Designing a nanobody against an SRPBCC family protein

The surface this nanobody covers, on an SRPBCC family protein from Bacteroidota, is built mostly from helices and loops, with a short stretch of strand. It mixes leucines, prolines and a tyrosine with charged lysines and glutamates.

Target sequence: MKMIYKVSQKFTFKCSTEKLWNLITSPECLELFHPFCKENKVLLWDSAENKKDYIIYLNGLKYYREFFRWEEKKYFELFIGKLNGKKSKVKWKIMHSTKKDHTILEIEVFPYRTSKIPKFIIYSLVFAIYIKPMLKKYLKSVLRGINWYLNNKSPVPKSHFGNHSWFE

Starting nanobody: QVQLVESGGGLVQPGGRLRLSCAASGFITRINMMQWYRQSPGTERELVAAIFLIIDDTDYGDSVKGRFTISRDNAKTTVYLEMNSLKPEDTATYYCSAMKGRIKYWGRGTQVTVSS

In silico complex, binder last:
Amino acid sequence: MKMIYKVSQKFTFKCSTEKLWNLITSPECLELFHPFCKENKVLLWDSAENKKDYIIYLNGLKYYREFFRWEEKKYFELFIGKLNGKKSKVKWKIMHSTKKDHTILEIEVFPYRTSKIPKFIIYSLVFAIYIKPMLKKYLKSVLRGINWYLNNKSPVPKSHFGNHSWFE
Amino acid sequence: QVQLVESGGGLVQPGGRLRLSCAASGFITRINMMQWYRQSPGTERELVAAIFLIIDDTDYGDSVKGRFTISRDNAKTTVYLEMNSLKPEDTATYYCSAMKGRIKYWGRGTQVTVSS
């Protein structure tokens, strides 16, 4: 039996698709809107499917992002994790809103499964009770950070929407 | 390292116009915002105009709104300030600044003098 462990959050922004896309695809943009980002540096930014960077979180944790799918003004997909470690899959997708001058962004995370929890049923419970709520809190803060930057035109203050024990 | 060079300042009569330029060089990739500030002797440096390069927005100080326009060169990280209907009160040293991530860089400034 195959189980898909996914966490998603979406937010409706009062802006054009182009403005939102330009913000979330700009090199090193996580420093602008990601409230848990200490540093975001590009390693490779050549083509639609050959982009790599890293993020250093507030607690020093360093994750590498490897973009493997890119559809201009629609979505991108990436793998994220420690160098030579297990990777989670992430998708950022833009959807058109029924409200005029609004754009929806959804971020979906497919987290890697830790080897510390080998049993399928026990992991499903840990995911539902712990992993999913923690990831939802994280994604909500990132989306609110994007909204902050769009409205205030300045980098989001660190931990502005509350602390997160995984990243600070 | 980003270097900023302002040009286009000078002496102009009240009601006149000037165009300032700010050319960025060095590690200019990922500049997210460029601004014009001004400062007269005995005053604090004040924001005149800003252009937010990633989201393509502009903003202006109240005293210059409607008279000044900030714009950019699409091919280069060069920013302009078109100054119209100049007044003696606009006399100041005008400084360009650029924001890269959270780091702010400053130019040396260019003098604008509005005098009859």

Every structure and every effect on binding described here is computed, not measured. Residues are numbered sequentially along each chain, not by an antibody scheme.

At the start, the binder's CDR1 loop lies against target Pro27, Glu28 and Leu32. CDR2 meets target Lys19, Leu23, Ser26, Tyr149 and Lys153, while CDR3 reaches target Glu31, Pro155 and Val156. Each round makes substitutions in the working design, the best nanobody so far, and is judged against it.

1. What does D57W do in CDR2? It is expected to hurt, and Asp57 stays. The aspartate forms salt bridges with target Lys19 and Lys153, whereas the variant cannot be placed reliably on the target. A bulky, neutral ring probably makes a poor partner for these positive charges.

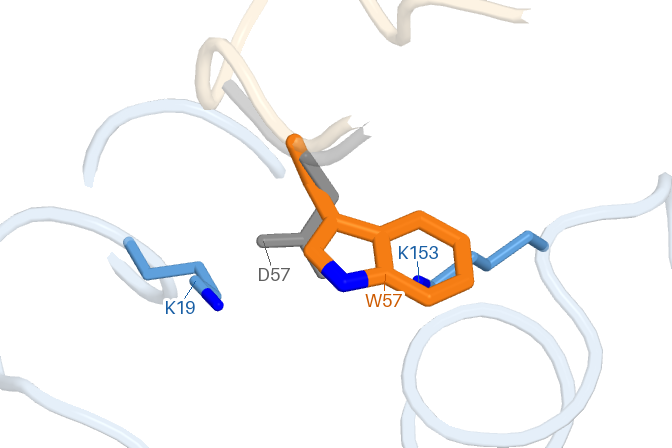
D57W laid onto the earlier design's pose, with the old side chain gray, the new one orange and target Lys19 and Lys153 blue. Throughout, dashed lines are the polar contacts of just the one model drawn; the description keeps to bonds found in a majority of the models.

2. How does I54Y, also in CDR2, fare? It is predicted to strengthen binding greatly and enters the working design. The isoleucine rests against target Leu23 and Ser26. Tyrosine touches target Ser26, Cys29 and Leu32, hydrogen-bonds to the backbone of Pro27, and uses its own backbone to bond with Asn22 and Leu23. Its longer reach and polar tip may explain the gain, along with a new salt bridge from binder Asp59 to target Lys153.

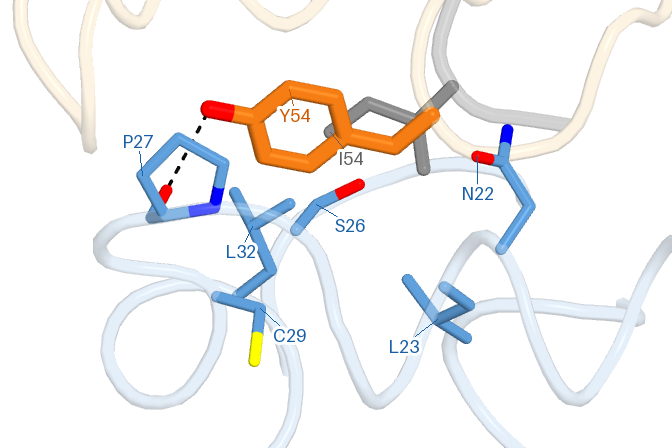
I54Y with target Asn22, Leu23, Ser26, Pro27, Cys29 and Leu32.

3. What happens with R102M in CDR3? The calculation strongly disfavors it. Binder Arg102 lies against target Pro155 and hydrogen-bonds to the backbone of Glu31 and Val156. The variant has no dependable pose, perhaps because methionine's side chain cannot donate hydrogen bonds.

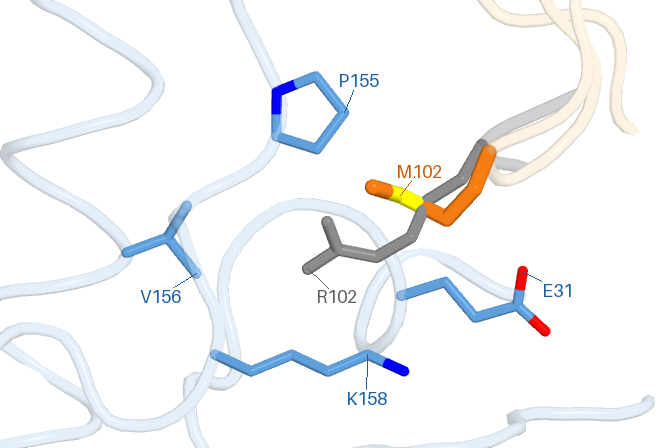
R102M laid onto the earlier pose, with target Glu31, Pro155, Val156 and Lys158.

4. And R102V at the same position? It is expected to hurt badly, so Arg102 remains. Again no trustworthy placement emerges. Short, branched valine presumably lacks both the reach and the polar end with which arginine engages the target's backbone.

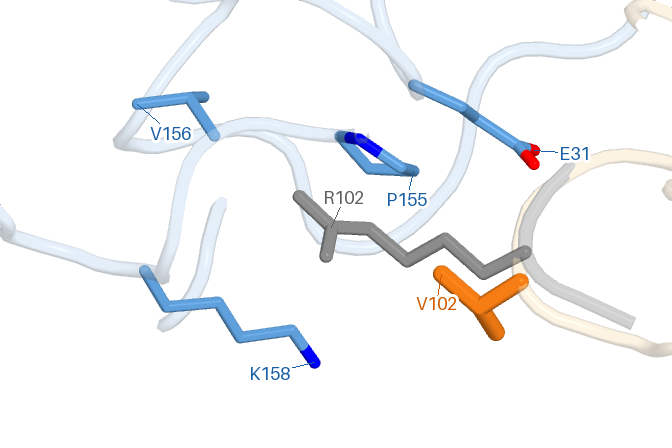
R102V laid onto the earlier pose, with target Glu31, Pro155, Val156 and Lys158.

5. What comes of pairing N32H in CDR1 with F52Y in CDR2? The pair is expected to help, and both are carried forward. Binder Asn32 touches only target Leu32. Histidine keeps that contact, reaches target Tyr149 and Pro155, and hydrogen-bonds to Tyr149. At binder position 52, either ring leans on target Lys153. The new contacts point toward the histidine, but neither substitution is tested alone.

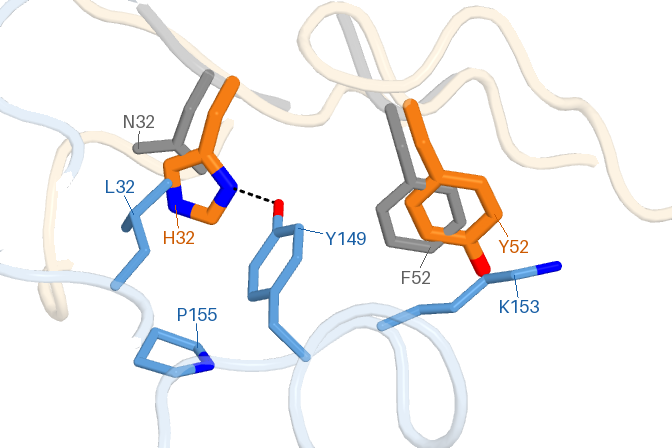
N32H and F52Y with target Leu32, Tyr149, Lys153 and Pro155.

6. What is the effect of T29L in CDR1? Predicted binding is about the same, and the working design keeps Thr29. The threonine has no lasting contact with the target and leucine only grazes target Pro27, which suggests a position at the margin of the interface.

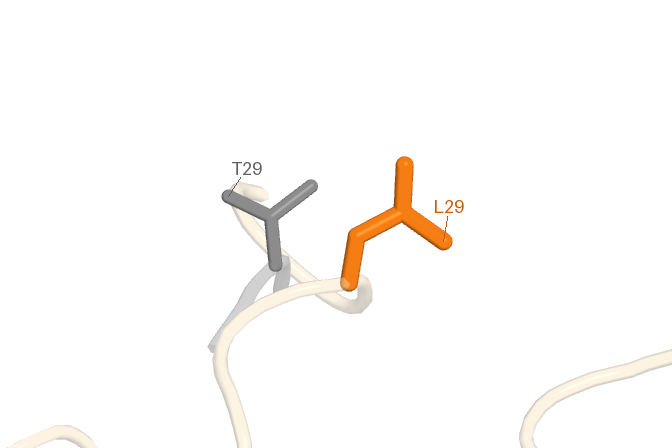
T29L, with no target residue near enough to draw.

7. How does H32L in CDR1 turn out? It is predicted to weaken binding sharply and is dropped. The histidine fits against target Leu32, Tyr149 and Pro155, while the leucine variant finds no convincing pose. The flat ring, its hydrogen bond to Tyr149, or both seem to matter.

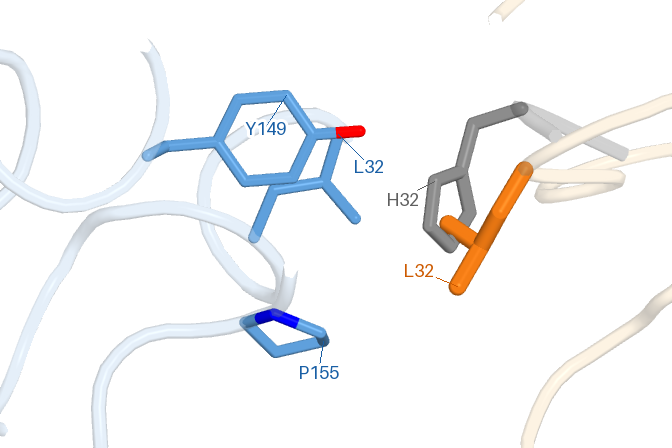
Binder H32L with target Leu32, Tyr149 and Pro155.

8. What do Y54L and D57Q do together in CDR2? They are disfavored by the calculation, and neither is kept. Leucine touches target Leu23 and Ser26 and bonds through its backbone to Asn22, but lacks tyrosine's links to Pro27 and Leu32. Glutamine rests on target Lys153 without aspartate's salt bridges. Either loss could be responsible.

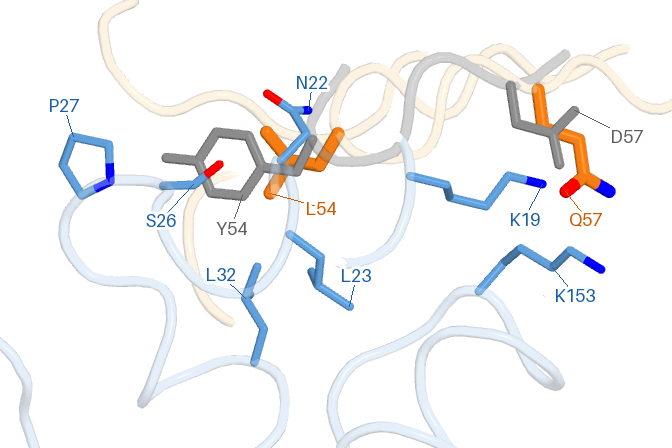
Y54L and D57Q with target Lys19, Asn22, Leu23, Ser26, Pro27, Leu32 and Lys153.

9. What about I55F in CDR2 with M99R in CDR3? This pair is expected to hurt severely and is set aside. Binder Ile55 sits among target Lys19, Leu23, Tyr149 and Lys153, and binder Met99 meets target Pro155. The variant's placement is uncertain. The ring may crowd its neighbors, or the charge may sit poorly by the proline, but the two effects cannot be separated.

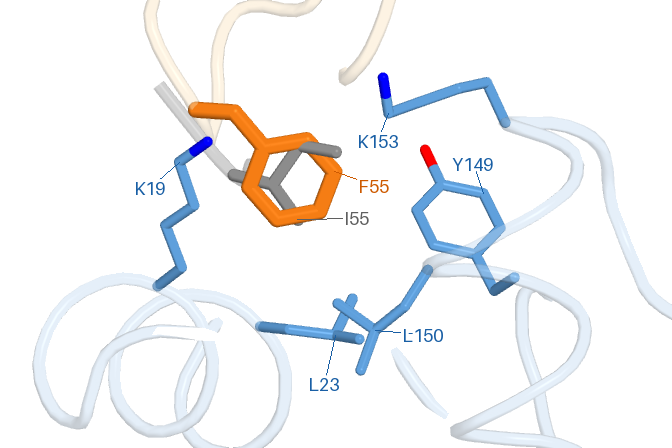
I55F with target Lys19, Leu23, Tyr149, Leu150 and Lys153.

10. What does K100R do in CDR3? It is favored by the calculation and joins the working design. The lysine has no consistent partner, whereas arginine forms a salt bridge with target Glu28. Its longer, broader side chain apparently gains enough there to outweigh the nearby positive charge of target Lys41.

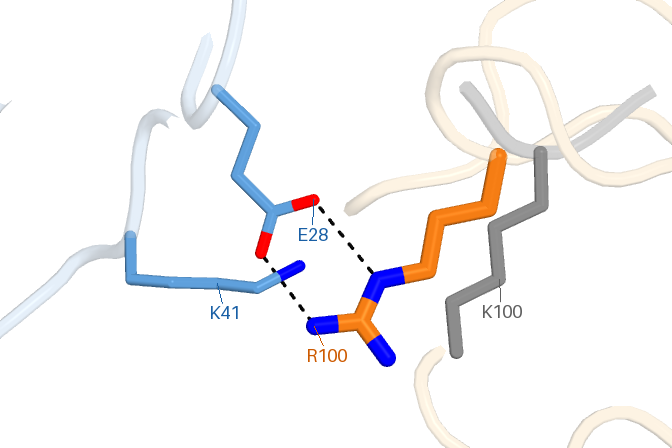
K100R with target Glu28 and Lys41.

11. How does the design respond to Y54G in CDR2? Binding is predicted to weaken greatly, so Tyr54 stays. Glycine merely brushes target Asn22, Leu23 and Ser26, giving up tyrosine's packing against Ser26 and Leu32 and its hydrogen bonds to Leu23 and Pro27. Removing the side chain probably leaves a gap and may loosen the loop.

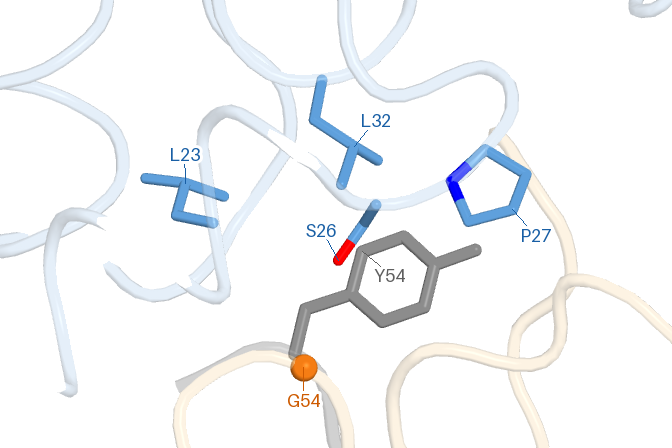
Y54G with target Leu23, Ser26, Pro27 and Leu32.

12. What follows from Y52T in the same loop? It is heavily disfavored by the calculation and is not kept. The tyrosine lies on target Lys153, while threonine touches target Tyr149 instead. Other binder residues move against Lys153, but binder Asp59 loses its salt bridge to it. Binder Tyr54 also loses its backbone bond to target Leu23, and binder Ile55 its contact with Tyr149. The ring may therefore help hold CDR2 in position.

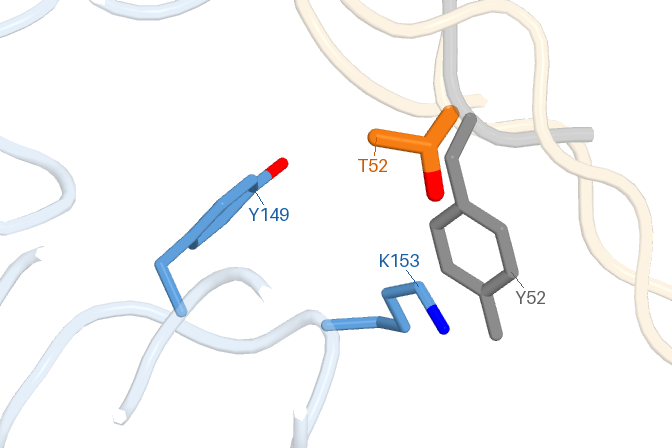
Y52T with target Tyr149 and Lys153.

13. How do R30S in CDR1 and Y54L in CDR2 fare together? They are expected to make little difference, and the working design stands. Serine trades arginine's salt bridge with target Glu28 for a hydrogen bond and no longer touches Pro27. Leucine keeps contact with target Ser26 and bonds through its backbone to Asn22, but loses tyrosine's other links. Binder Asp57 also loses its salt bridge to target Lys19. The contacts do not explain why this costs so little.

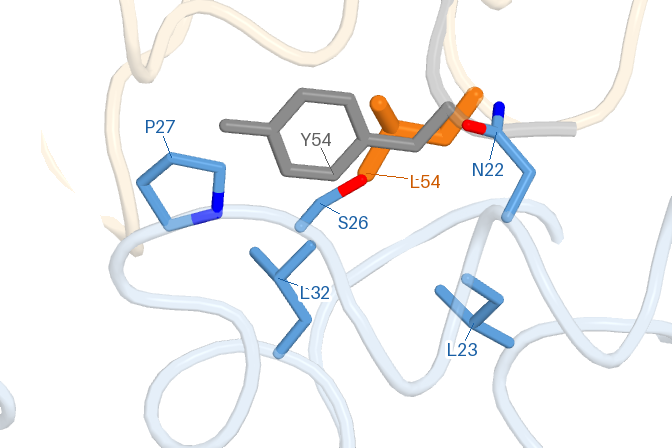
Y54L with target Asn22, Leu23, Ser26, Pro27 and Leu32.

14. What results from D57F in CDR2 plus R100Q in CDR3? The combination is predicted to weaken binding by a wide margin and is discarded. Phenylalanine only rests on target Lys153, where aspartate pairs with both that lysine and Lys19. Glutamine gives up arginine's salt bridge to target Glu28, and binder Asp59 loses its own to Lys153. Lost charge pairing is a likely cause, though each substitution's share is unknown.

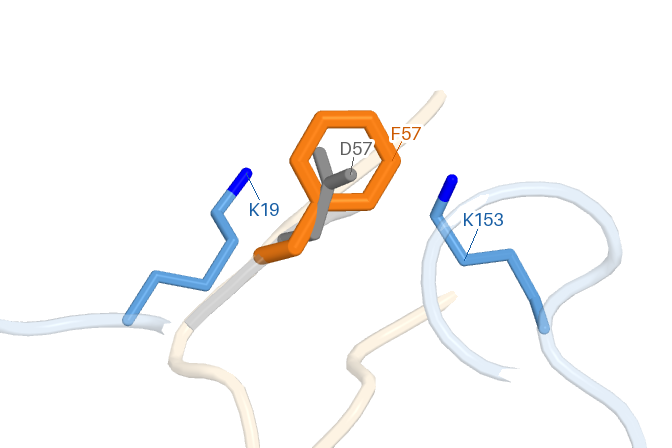
D57F with target Lys19 and Lys153.

15. What does R100P do in CDR3? It is expected to hurt, and Arg100 is retained. Proline makes no stable contact with the target. Binder Arg30 gains a salt bridge to target Glu31, but this apparently does not make up for the one lost between Arg100 and target Glu28.

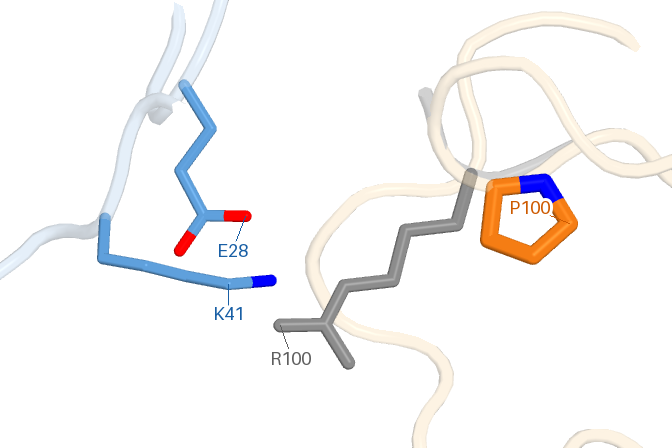
R100P with target Glu28 and Lys41.

The best design overall carries N32H, F52Y, I54Y and K100R. It is predicted to bind far better than the starting nanobody, and its interface is modelled with confidence.

Final nanobody: QVQLVESGGGLVQPGGRLRLSCAASGFITRIHMMQWYRQSPGTERELVAAIYLYIDDTDYGDSVKGRFTISRDNAKTTVYLEMNSLKPEDTATYYCSAMRGRIKYWGRGTQVTVSS

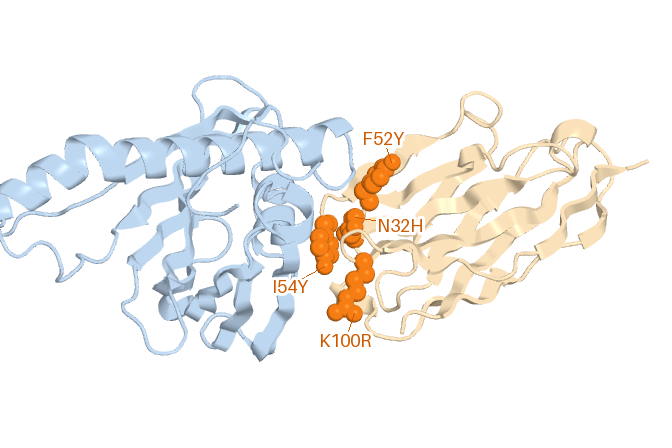
The final complex, with the target pale blue, the binder pale orange and side chains that differ from the start as orange spheres.

What does this target want from a binder? In CDR2, the predictions favor an aromatic ring at position 52 against target Lys153, and negative charge facing the target's lysines: Asp57 pairs with Lys19 and Lys153, and Asp59 with Lys153. Tyrosine is favored at binder position 54, spanning target Leu23 to Leu32, although leucine does about as well when combined with R30S. In the other loops, they favor histidine at 32 beside target Tyr149, arginine at 100 facing target Glu28, and arginine at 102 against target Pro155 and the backbone of Val156.

The predictions argue against glycine at 54, threonine at 52, proline at 100, aliphatic side chains at 32 or 102, a bulky neutral ring at 57, and the pairing of I55F with M99R.